# Nanobody side chains at a DNA methylase surface

The target was a DNA methylase adenine-specific domain-containing protein from Enterobacterales. Its binding site spanned strands and the helices and loops around them, and the binder was a nanobody with three recognition loops, CDR1 to CDR3.

Target sequence: MLGLAQEPGDFLGSVFMRLELDNKDLQQFFTPWSVARMMAEMQLHDAAGLLQTQPFVTLCEPCCGAGCITLAAADVLRELGHDPLCSLWVYAIDIDPLATVMAYIQLSLSGIPAAVTIGNALHDDGNKRTRYTPAHYLGNWSARLREAELIAA

Starting nanobody: QVQLVESGGALVQPGGSLRLSCAASGWTDSISYTRWYRQAPGKEREWVATILPIIDFTAYEDSVKGRFTISRDDARNTVYLQMNSLKPEDTAVYYCAKSEGLILNIPSGYSWGQGTQVTVSS

A model of the two together, with the target as the first chain:
């Protein structure tokens, strides 16, 4: 937790690398922080304007890995003066259960309201499992998502 | 890139029922919001219903709650709007729309179908 407060970024990934854990199955799910930041900045370049006319943005991460790009997106919003608990909702999907467990842990510890789904983003046949982060419940996002459709017309 | 085809619009008497279909290309429909809008002649387009299948989210405009049901066929990559207890004020061209990109609540980024006419008259 302290690492998340002092250094923005993928804390879980940095811990694994510092412990010199050579597990290539795990490494494939982590995006270098500079790349994650660049991608998040591109995704959110219009967010300040959008947040003047709507209360939040929703973001899809359809091959989320361990959630690094989502963590970077939350940082970008904070730099823009917005609290991600109130201004960002994420749904993150990966077919790999291990990736989704890591994403769930990281997003939960980072206070990101999210739905994290083990499932096939390309072909949804109903074989899926979704878990919601604590921030999703704390922010009453079930109700907020339903109400926002009326405003977004 | 995404192509949407609505079907099922017809002339129906008040109190009748119709089922509209929105068929989409590709298999990413489950992770995109699919929305139904309608537009009556001389009026602005208005939101009707929304579904995000991957998390089983649905939402409805107040005047259609309890009468309309949005759903998805898991096997056919098709979103439906079941419309019951139809009223003359439901007369409109019905459009489906899907979000594209990674920020999903931006209307200017939606892909739209061509629309299907629903007429409710005696």
């Amino acid at each position: 937790m302290l690492g998340l407060a002092q250094e923005p970024g993928d804390f879980l990934g940095s811990v694994f690398m510092r412990l010199e854990l050579d597990n290539k199955d795990l490494q494939q799910f982590f995006t270098p922080w500079s790349v994650a930041r660049m991608m998040a900045e591109m995704q959110l370049h219009d967010a300040a304007g959008l947040l003047q006319t709507q209360p939040f943005v929703t973001l899809c991460e359809p091959c989320c890995g361990a959630g690094c790009i989502t963590l970077a997106a939350a940082d970008v919003l904070r730099e823009l003066g917005h609290d991600p608990l109130c201004s960002l909702w994420v749904y993150a999907i990966d077919i790999d259960p291990l990736a989704t467990v890591m994403a769930y842990i990281q997003l939960s510890l980072s206070g990101i309201p999210a739905a994290v789904t083990i499932g096939n983003a390309l072909h949804d046949d109903g074989n899926k499992r979704t878990r919601y982060t604590p921030a999703h419940y704390l922010g009453n996002w079930s109700a907020r998502l339903r109400e926002a459709e009326l405003i977004a017309a | 890139q995404v192509q949407l085809v609505e079907s099922g619009g017809a002339l129906v008497q008040p109190g009748g029922s119709l089922r509209l279909s929105c068929a989409a290309s590709g298999w990413t429909d489950s992770i995109s919001y699919t929305r139904w809008y309608r537009q009556a002649p001389g009026k602005e387009r208005e939101w009707v219903a929304t579904i995000l299948p991957i998390i089983d989210f649905t939402a409805y405009e107040d005047s259609v709650k309890g009468r309309f049901t949005i759903s998805r066929d898991d096997a056919r990559n098709t979103v439906y709007l079941q419309m019951n207890s139809l009223k003359p004020e439901d007369t409109a061209v019905y459009y489906c729309a899907k979000s594209e990109g990674l920020i999903l609540n931006i209307p200017s980024g939606y892909s739209w179908g061509q629309g299907t006419q629903v007429t409710v008259s005696s």

Residues were numbered sequentially along each chain, and all mutations were in the binder. Structures and outcomes alike were computed, with no experiment behind them.

## Trial 1

The first CDR3 mutations were Leu102 to Ile and Asn105 to Arg. Leu102 had touched target Gln43 and Pro62, while Asn105 had hydrogen-bonded to target Gln54, Phe56 and Thr58. Predicted binding dropped relative to the start. No reliable pose emerged, leaving the cause open.

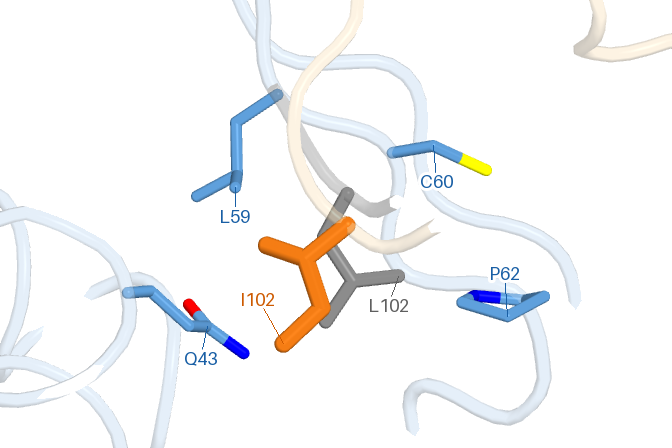
Leu102 to Ile overlaid on the earlier pose, with the old side chain gray, the new one orange and target Gln43, Cys60 and Pro62 blue. Each close-up shows one of several predicted models, with close polar atoms joined by dashes; some don't hold up in repeat predictions, and the text doesn't count them.

## Trial 2

Ser30 to Arg, Phe57 to Thr and Asn105 to Val altered every CDR. Ser30 had rested against target Asp124, and Phe57 against target Leu145, Arg146 and Glu149. The set was expected to lower affinity. Its placement was uncertain, but valine could not have supplied asparagine's side-chain hydrogen bonds.

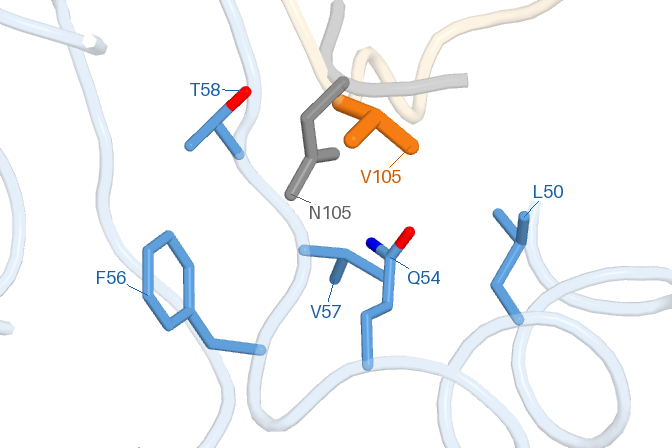
Asn105 to Val beside target Gln54, Phe56 and Thr58.

## Trial 3

Arg35 to Lys, Ile55 to Leu and Asp56 to Phe came together. Arg35 and Asp56 had formed salt bridges with target Glu149 and Lys128, respectively, and Ile55 had touched target Trp89. The modeled complex was destabilized. Disturbed charge pairing was plausible, though no dependable structure showed it.

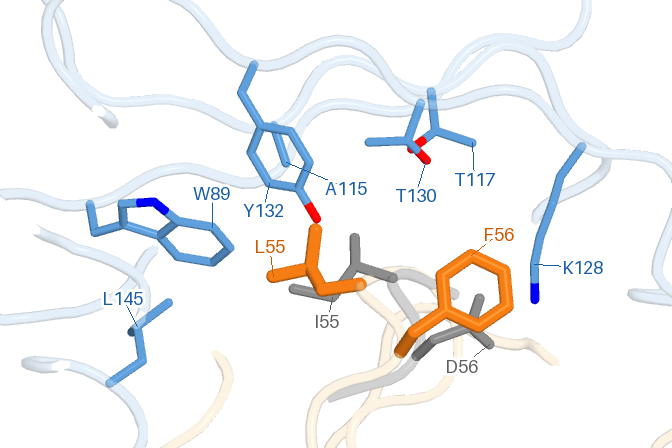
Ile55 to Leu and Asp56 to Phe overlaid on the earlier pose, near target Trp89 and Lys128.

## Trial 4

Leu52 to Asn in CDR2 accompanied Ile106 to His in CDR3. The old residues had touched target Tyr91 and Leu50, respectively. The variant showed far better predicted binding and became the best design so far.

In a shifted pose, His106 still met target Leu50 and added a hydrogen bond to Asp46, while Asn52 only grazed target Glu149. Histidine's polar ring probably suited this mixed acidic and nonpolar patch, although neither mutation was tested alone.

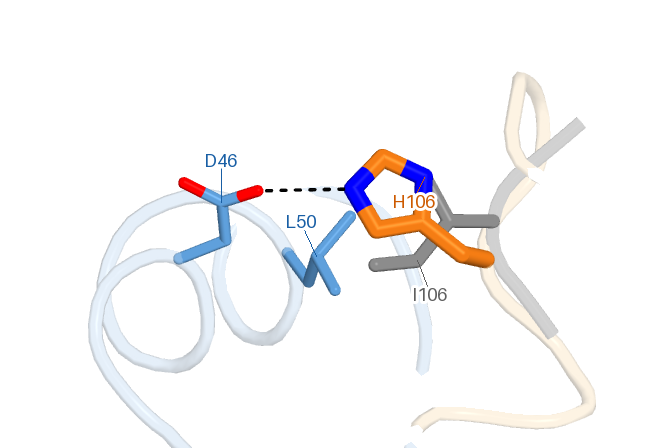
Ile106 to His beside target Asp46 and Leu50.

## Trial 5

Ile31 to Phe was paired with Ile103 to Thr. Ile31 had lain against target Cys60 and Tyr91, and Ile103 against target Leu50 and Val57. The pair severely compromised predicted affinity. The geometry was unresolved, but crowding at 31 or polarity at 103 could have contributed.

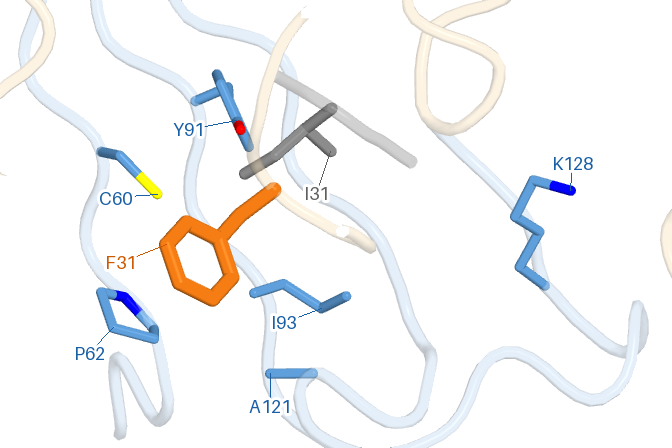
Ile31 to Phe near target Cys60 and Tyr91.

## Trial 6

Ile54 to Arg joined Ile103 to Val and Asn105 to Val. Ile54 had contacted target Trp89 and Tyr91, and both CDR3 residues had met target Val57. Binding was expected to decrease sharply relative to the best design so far. Without a trustworthy pose, lost packing and hydrogen bonds remained conjecture.

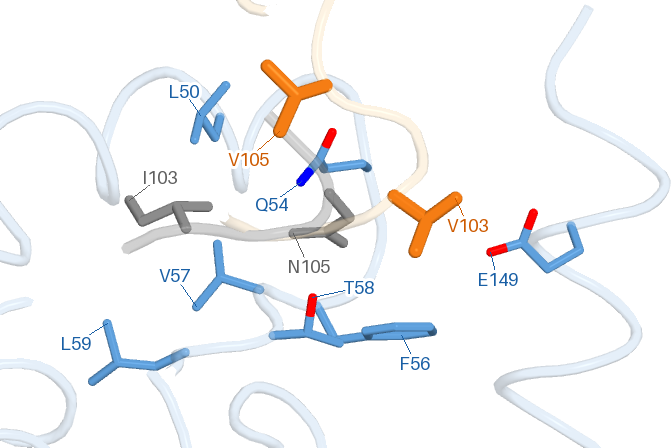
Asn105 to Val and Ile103 to Val overlaid on the earlier pose, near target Leu50, Val57 and Thr58.

## Trial 7

In CDR2, Ile54 to Asp came with Ile55 to Tyr. Ile54 had lain on the target's aromatic pair, and Ile55 on target Leu145 and Arg146. Predicted binding dropped steeply, and the binder could not be placed reliably. As in trial 6, a charge at 54 may have suited the aromatic surface poorly.

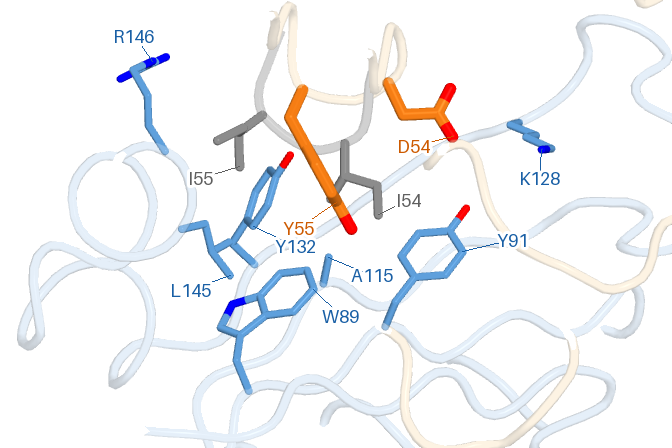
Ile54 to Asp and Ile55 to Tyr near target Trp89, Tyr91 and Leu145.

## Trial 8

Ile103 to Leu and Asn105 to Met again replaced the residues against target Val57. They were expected to lower affinity greatly. No clear pose resulted, but nonpolar character alone seemed insufficient here, perhaps because shape or hydrogen bonding mattered.

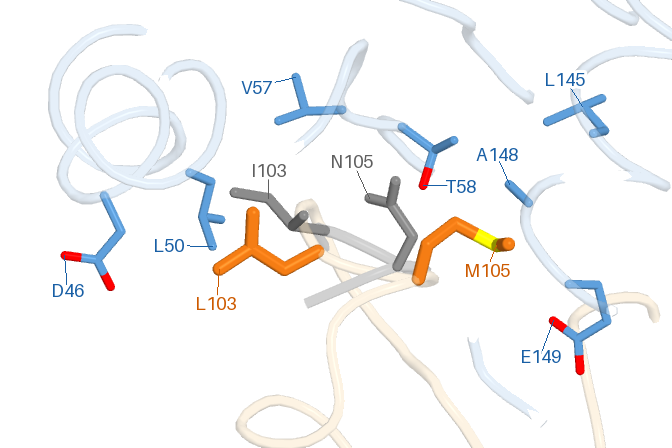
Ile103 to Leu and Asn105 to Met near target Leu50, Val57 and Thr58.

## Trial 9

Thr28 to Val, Asn105 to Ser and His106 to Thr were combined. Thr28 had brushed target Ala121 and Leu122, while Asn105 had hydrogen-bonded to target Phe56 and Thr58, and His106 to target Asp46. The modeled complex was strongly destabilized. Its arrangement was doubtful, though the shorter CDR3 side chains might have fallen short of their partners.

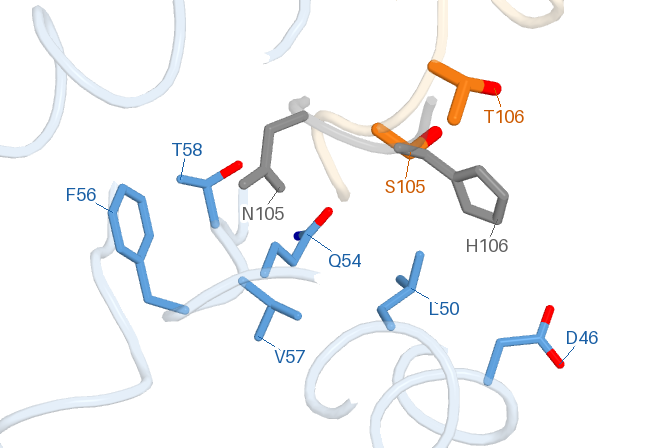
Asn105 to Ser and His106 to Thr near target Asp46, Phe56 and Thr58.

## Trial 10

Trp27 to Tyr in CDR1 accompanied Thr50 to Lys in CDR2. Trp27 had touched target Leu122, and Thr50 had scarcely reached target Glu149. The variant showed better predicted binding and replaced trial 4 as the best design so far.

Tyr27 kept the contact with target Leu122, while Lys50 formed a salt bridge with target Glu149 and hydrogen-bonded to its backbone. Charge pairing may have helped, but its effect was not isolated.

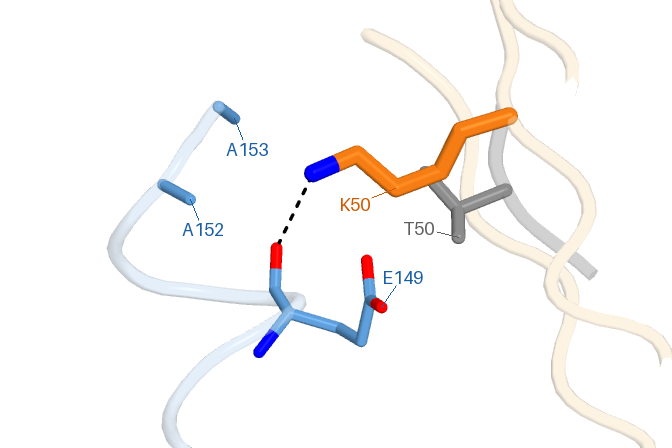
Thr50 to Lys near target Glu149, Ala152 and Ala153.

## Trial 11

Tyr27 to Trp was tried with Asp29 to Phe. Tyr27 had rested on target Leu122, and Asp29 had skimmed target Ala121 and Leu122. The mutations left predicted affinity about level and were not kept. Trp27 now touched target Pro62, while Phe29 found no lasting partner, so its ring apparently added little.

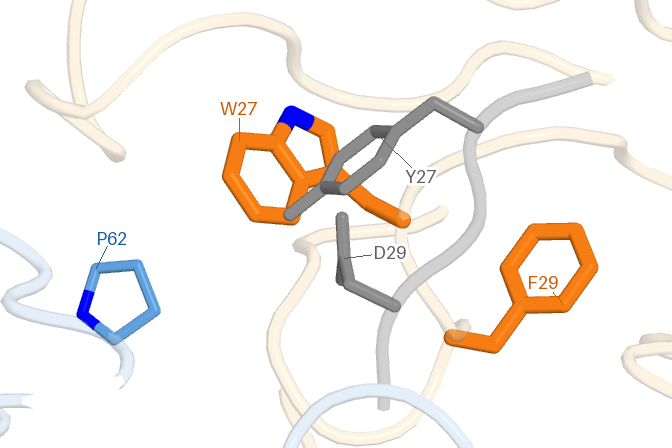
Tyr27 to Trp and Asp29 to Phe with target Pro62, the old binder overlaid on the new pose.

## Trial 12

Phe57 to Tyr was paired with Leu102 to Tyr. Phe57 had covered target Arg146, Glu149 and Leu150, and Leu102 had met target Gln43 and Pro62. Binding was expected to decrease relative to the best design so far.

Tyr57 retained its partners, but Tyr102 exchanged target Pro62 for Leu59, and binder Ile54 lost target Tyr91. The ring at 102 may have fitted less well than leucine.

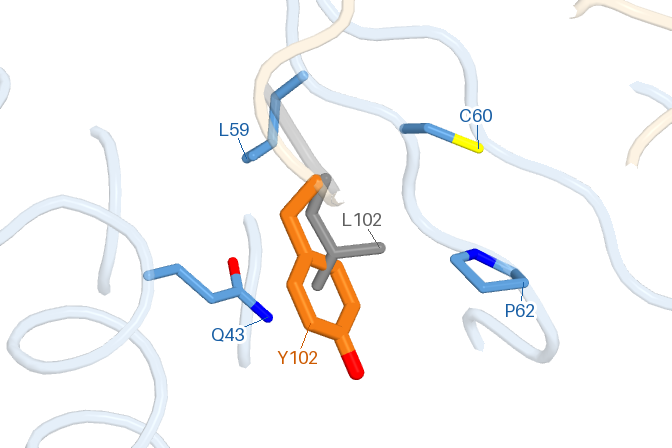
Leu102 to Tyr among target Gln43, Leu59, Cys60 and Pro62.

## Trial 13

Asp29 to Phe returned, with Tyr33 to Thr and Lys50 to Thr. Asp29 had lightly touched target Ala121 and Leu122, Tyr33 had grazed target Thr58 and Glu149, and Lys50 had paired with that glutamate. Predicted binding rose, making this the best design so far.

Phe29 settled against target Pro62, Ala121 and Leu122, Thr33 hydrogen-bonded to target Glu149, and binder Arg72 gained a salt bridge to target Asp124. The Lys50 bridge was dispensable here. Trp27 may have competed with Phe29 for target Pro62 in trial 11, although the accompanying mutations could also explain the difference.

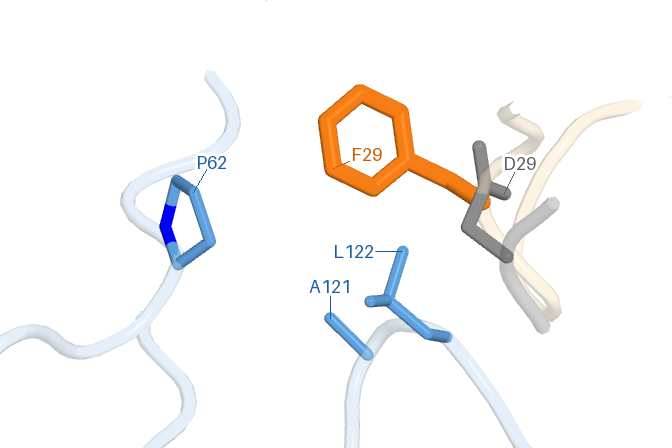
Asp29 to Phe beside target Pro62, Ala121 and Leu122.

## Trial 14

Leu102 to Met came with Pro107 to Tyr. Leu102 had touched target Gln43 and Pro62, and Pro107 had touched target Leu50. The pair was expected to lower affinity. Met102 preserved leucine's contacts, whereas Tyr107 met target Ala152 instead. Replacing rigid proline and adding flexible methionine may have loosened CDR3.

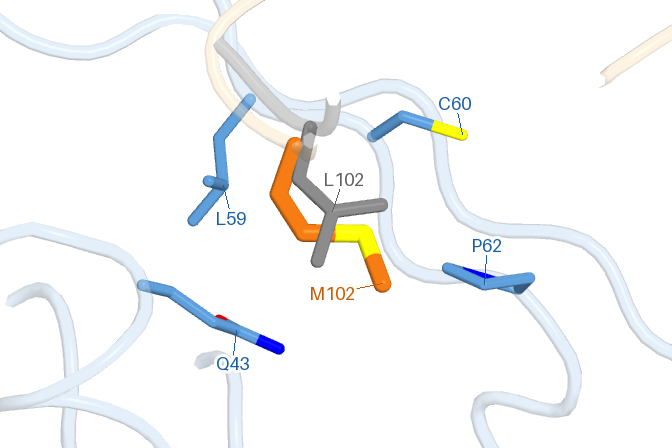
Leu102 to Met beside target Gln43, Cys60 and Pro62.

## Trial 15

Ile31 to Tyr, Ile55 to Gly and Ser108 to Gly were combined. Ile31 had contacted target Cys60 and Tyr91, Ile55 had contacted target Leu145 and Arg146, and Ser108 had lacked a regular partner. The modeled complex was destabilized.

The binder shifted, with Tyr31 meeting target Cys60, Pro62 and Ile93, and Gly55 holding no stable contact. Binder Phe29 lost target Pro62, and binder Ser30 lost its hydrogen bonds to target Ala121. The larger ring may have displaced its CDR1 neighbors.

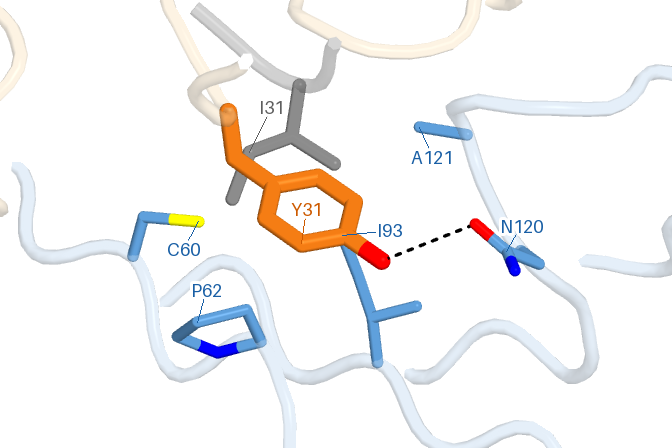
Ile31 to Tyr near target Cys60, Pro62 and Ile93, the old binder overlaid on the new pose.

## Trial 16

Ser30 to Gln accompanied Thr50 to Asn. Ser30 had hydrogen-bonded to the target backbone at Asn120 and Ala121, while Thr50 had just brushed target Glu149. The variant showed poorer predicted binding.

Asn50 gained a hydrogen bond to target Glu149, but Gln30 lacked serine's side-chain bonds, and binder Arg72 lost its salt bridge. Those losses probably outweighed the gain.

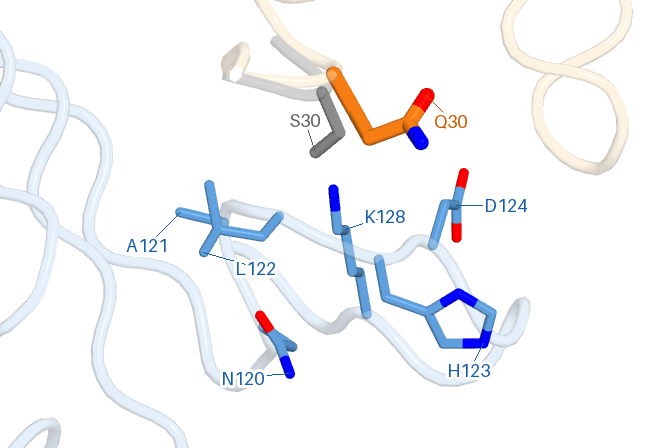
Ser30 to Gln near target Asn120, Ala121 and Asp124.

## What the predictions favored

The best design overall came from trial 13 and was predicted to bind far better than the start. It carried Trp27 to Tyr, Asp29 to Phe, Tyr33 to Thr, Leu52 to Asn and Ile106 to His.

Final nanobody: QVQLVESGGALVQPGGSLRLSCAASGYTFSISTTRWYRQAPGKEREWVATINPIIDFTAYEDSVKGRFTISRDDARNTVYLQMNSLKPEDTAVYYCAKSEGLILNHPSGYSWGQGTQVTVSS

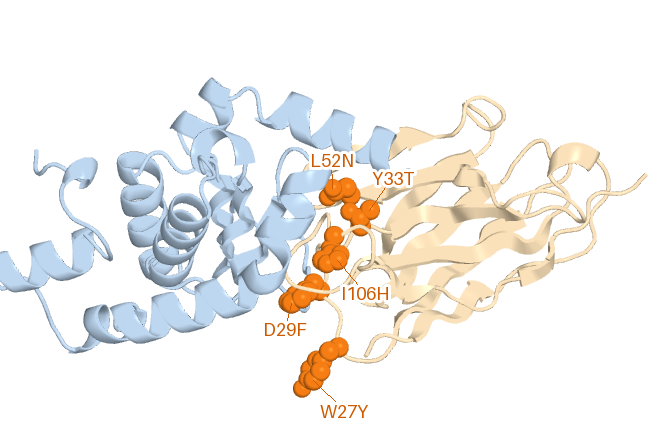
The final complex, with the target pale blue, the binder pale orange and side chains differing from the start as orange spheres.

The predictions favored a CDR3 running along a target strand, with binder Leu102 and Leu104 paired backbone to backbone with target Cys60 and Thr58. Nonpolar Ile103 and Pro107 covered target Leu50, while polar Asn105 bonded to target Phe56 and Thr58, and His106 to target Asp46.

In the other binder loops, they favored an aromatic ring at 29, a small hydroxyl side chain at 30, isoleucines at 31, 54 and 55, and phenylalanine at 57. Binder Thr33, Arg35 and Asn52 supplied polar partners for target Glu149.

Variants that replaced binder Leu102, Ile103 or Asn105, put a ring at 31, lengthened 30 or charged 54 were all predicted to bind worse. Because mutations always came in groups, these were patterns to avoid rather than isolated effects.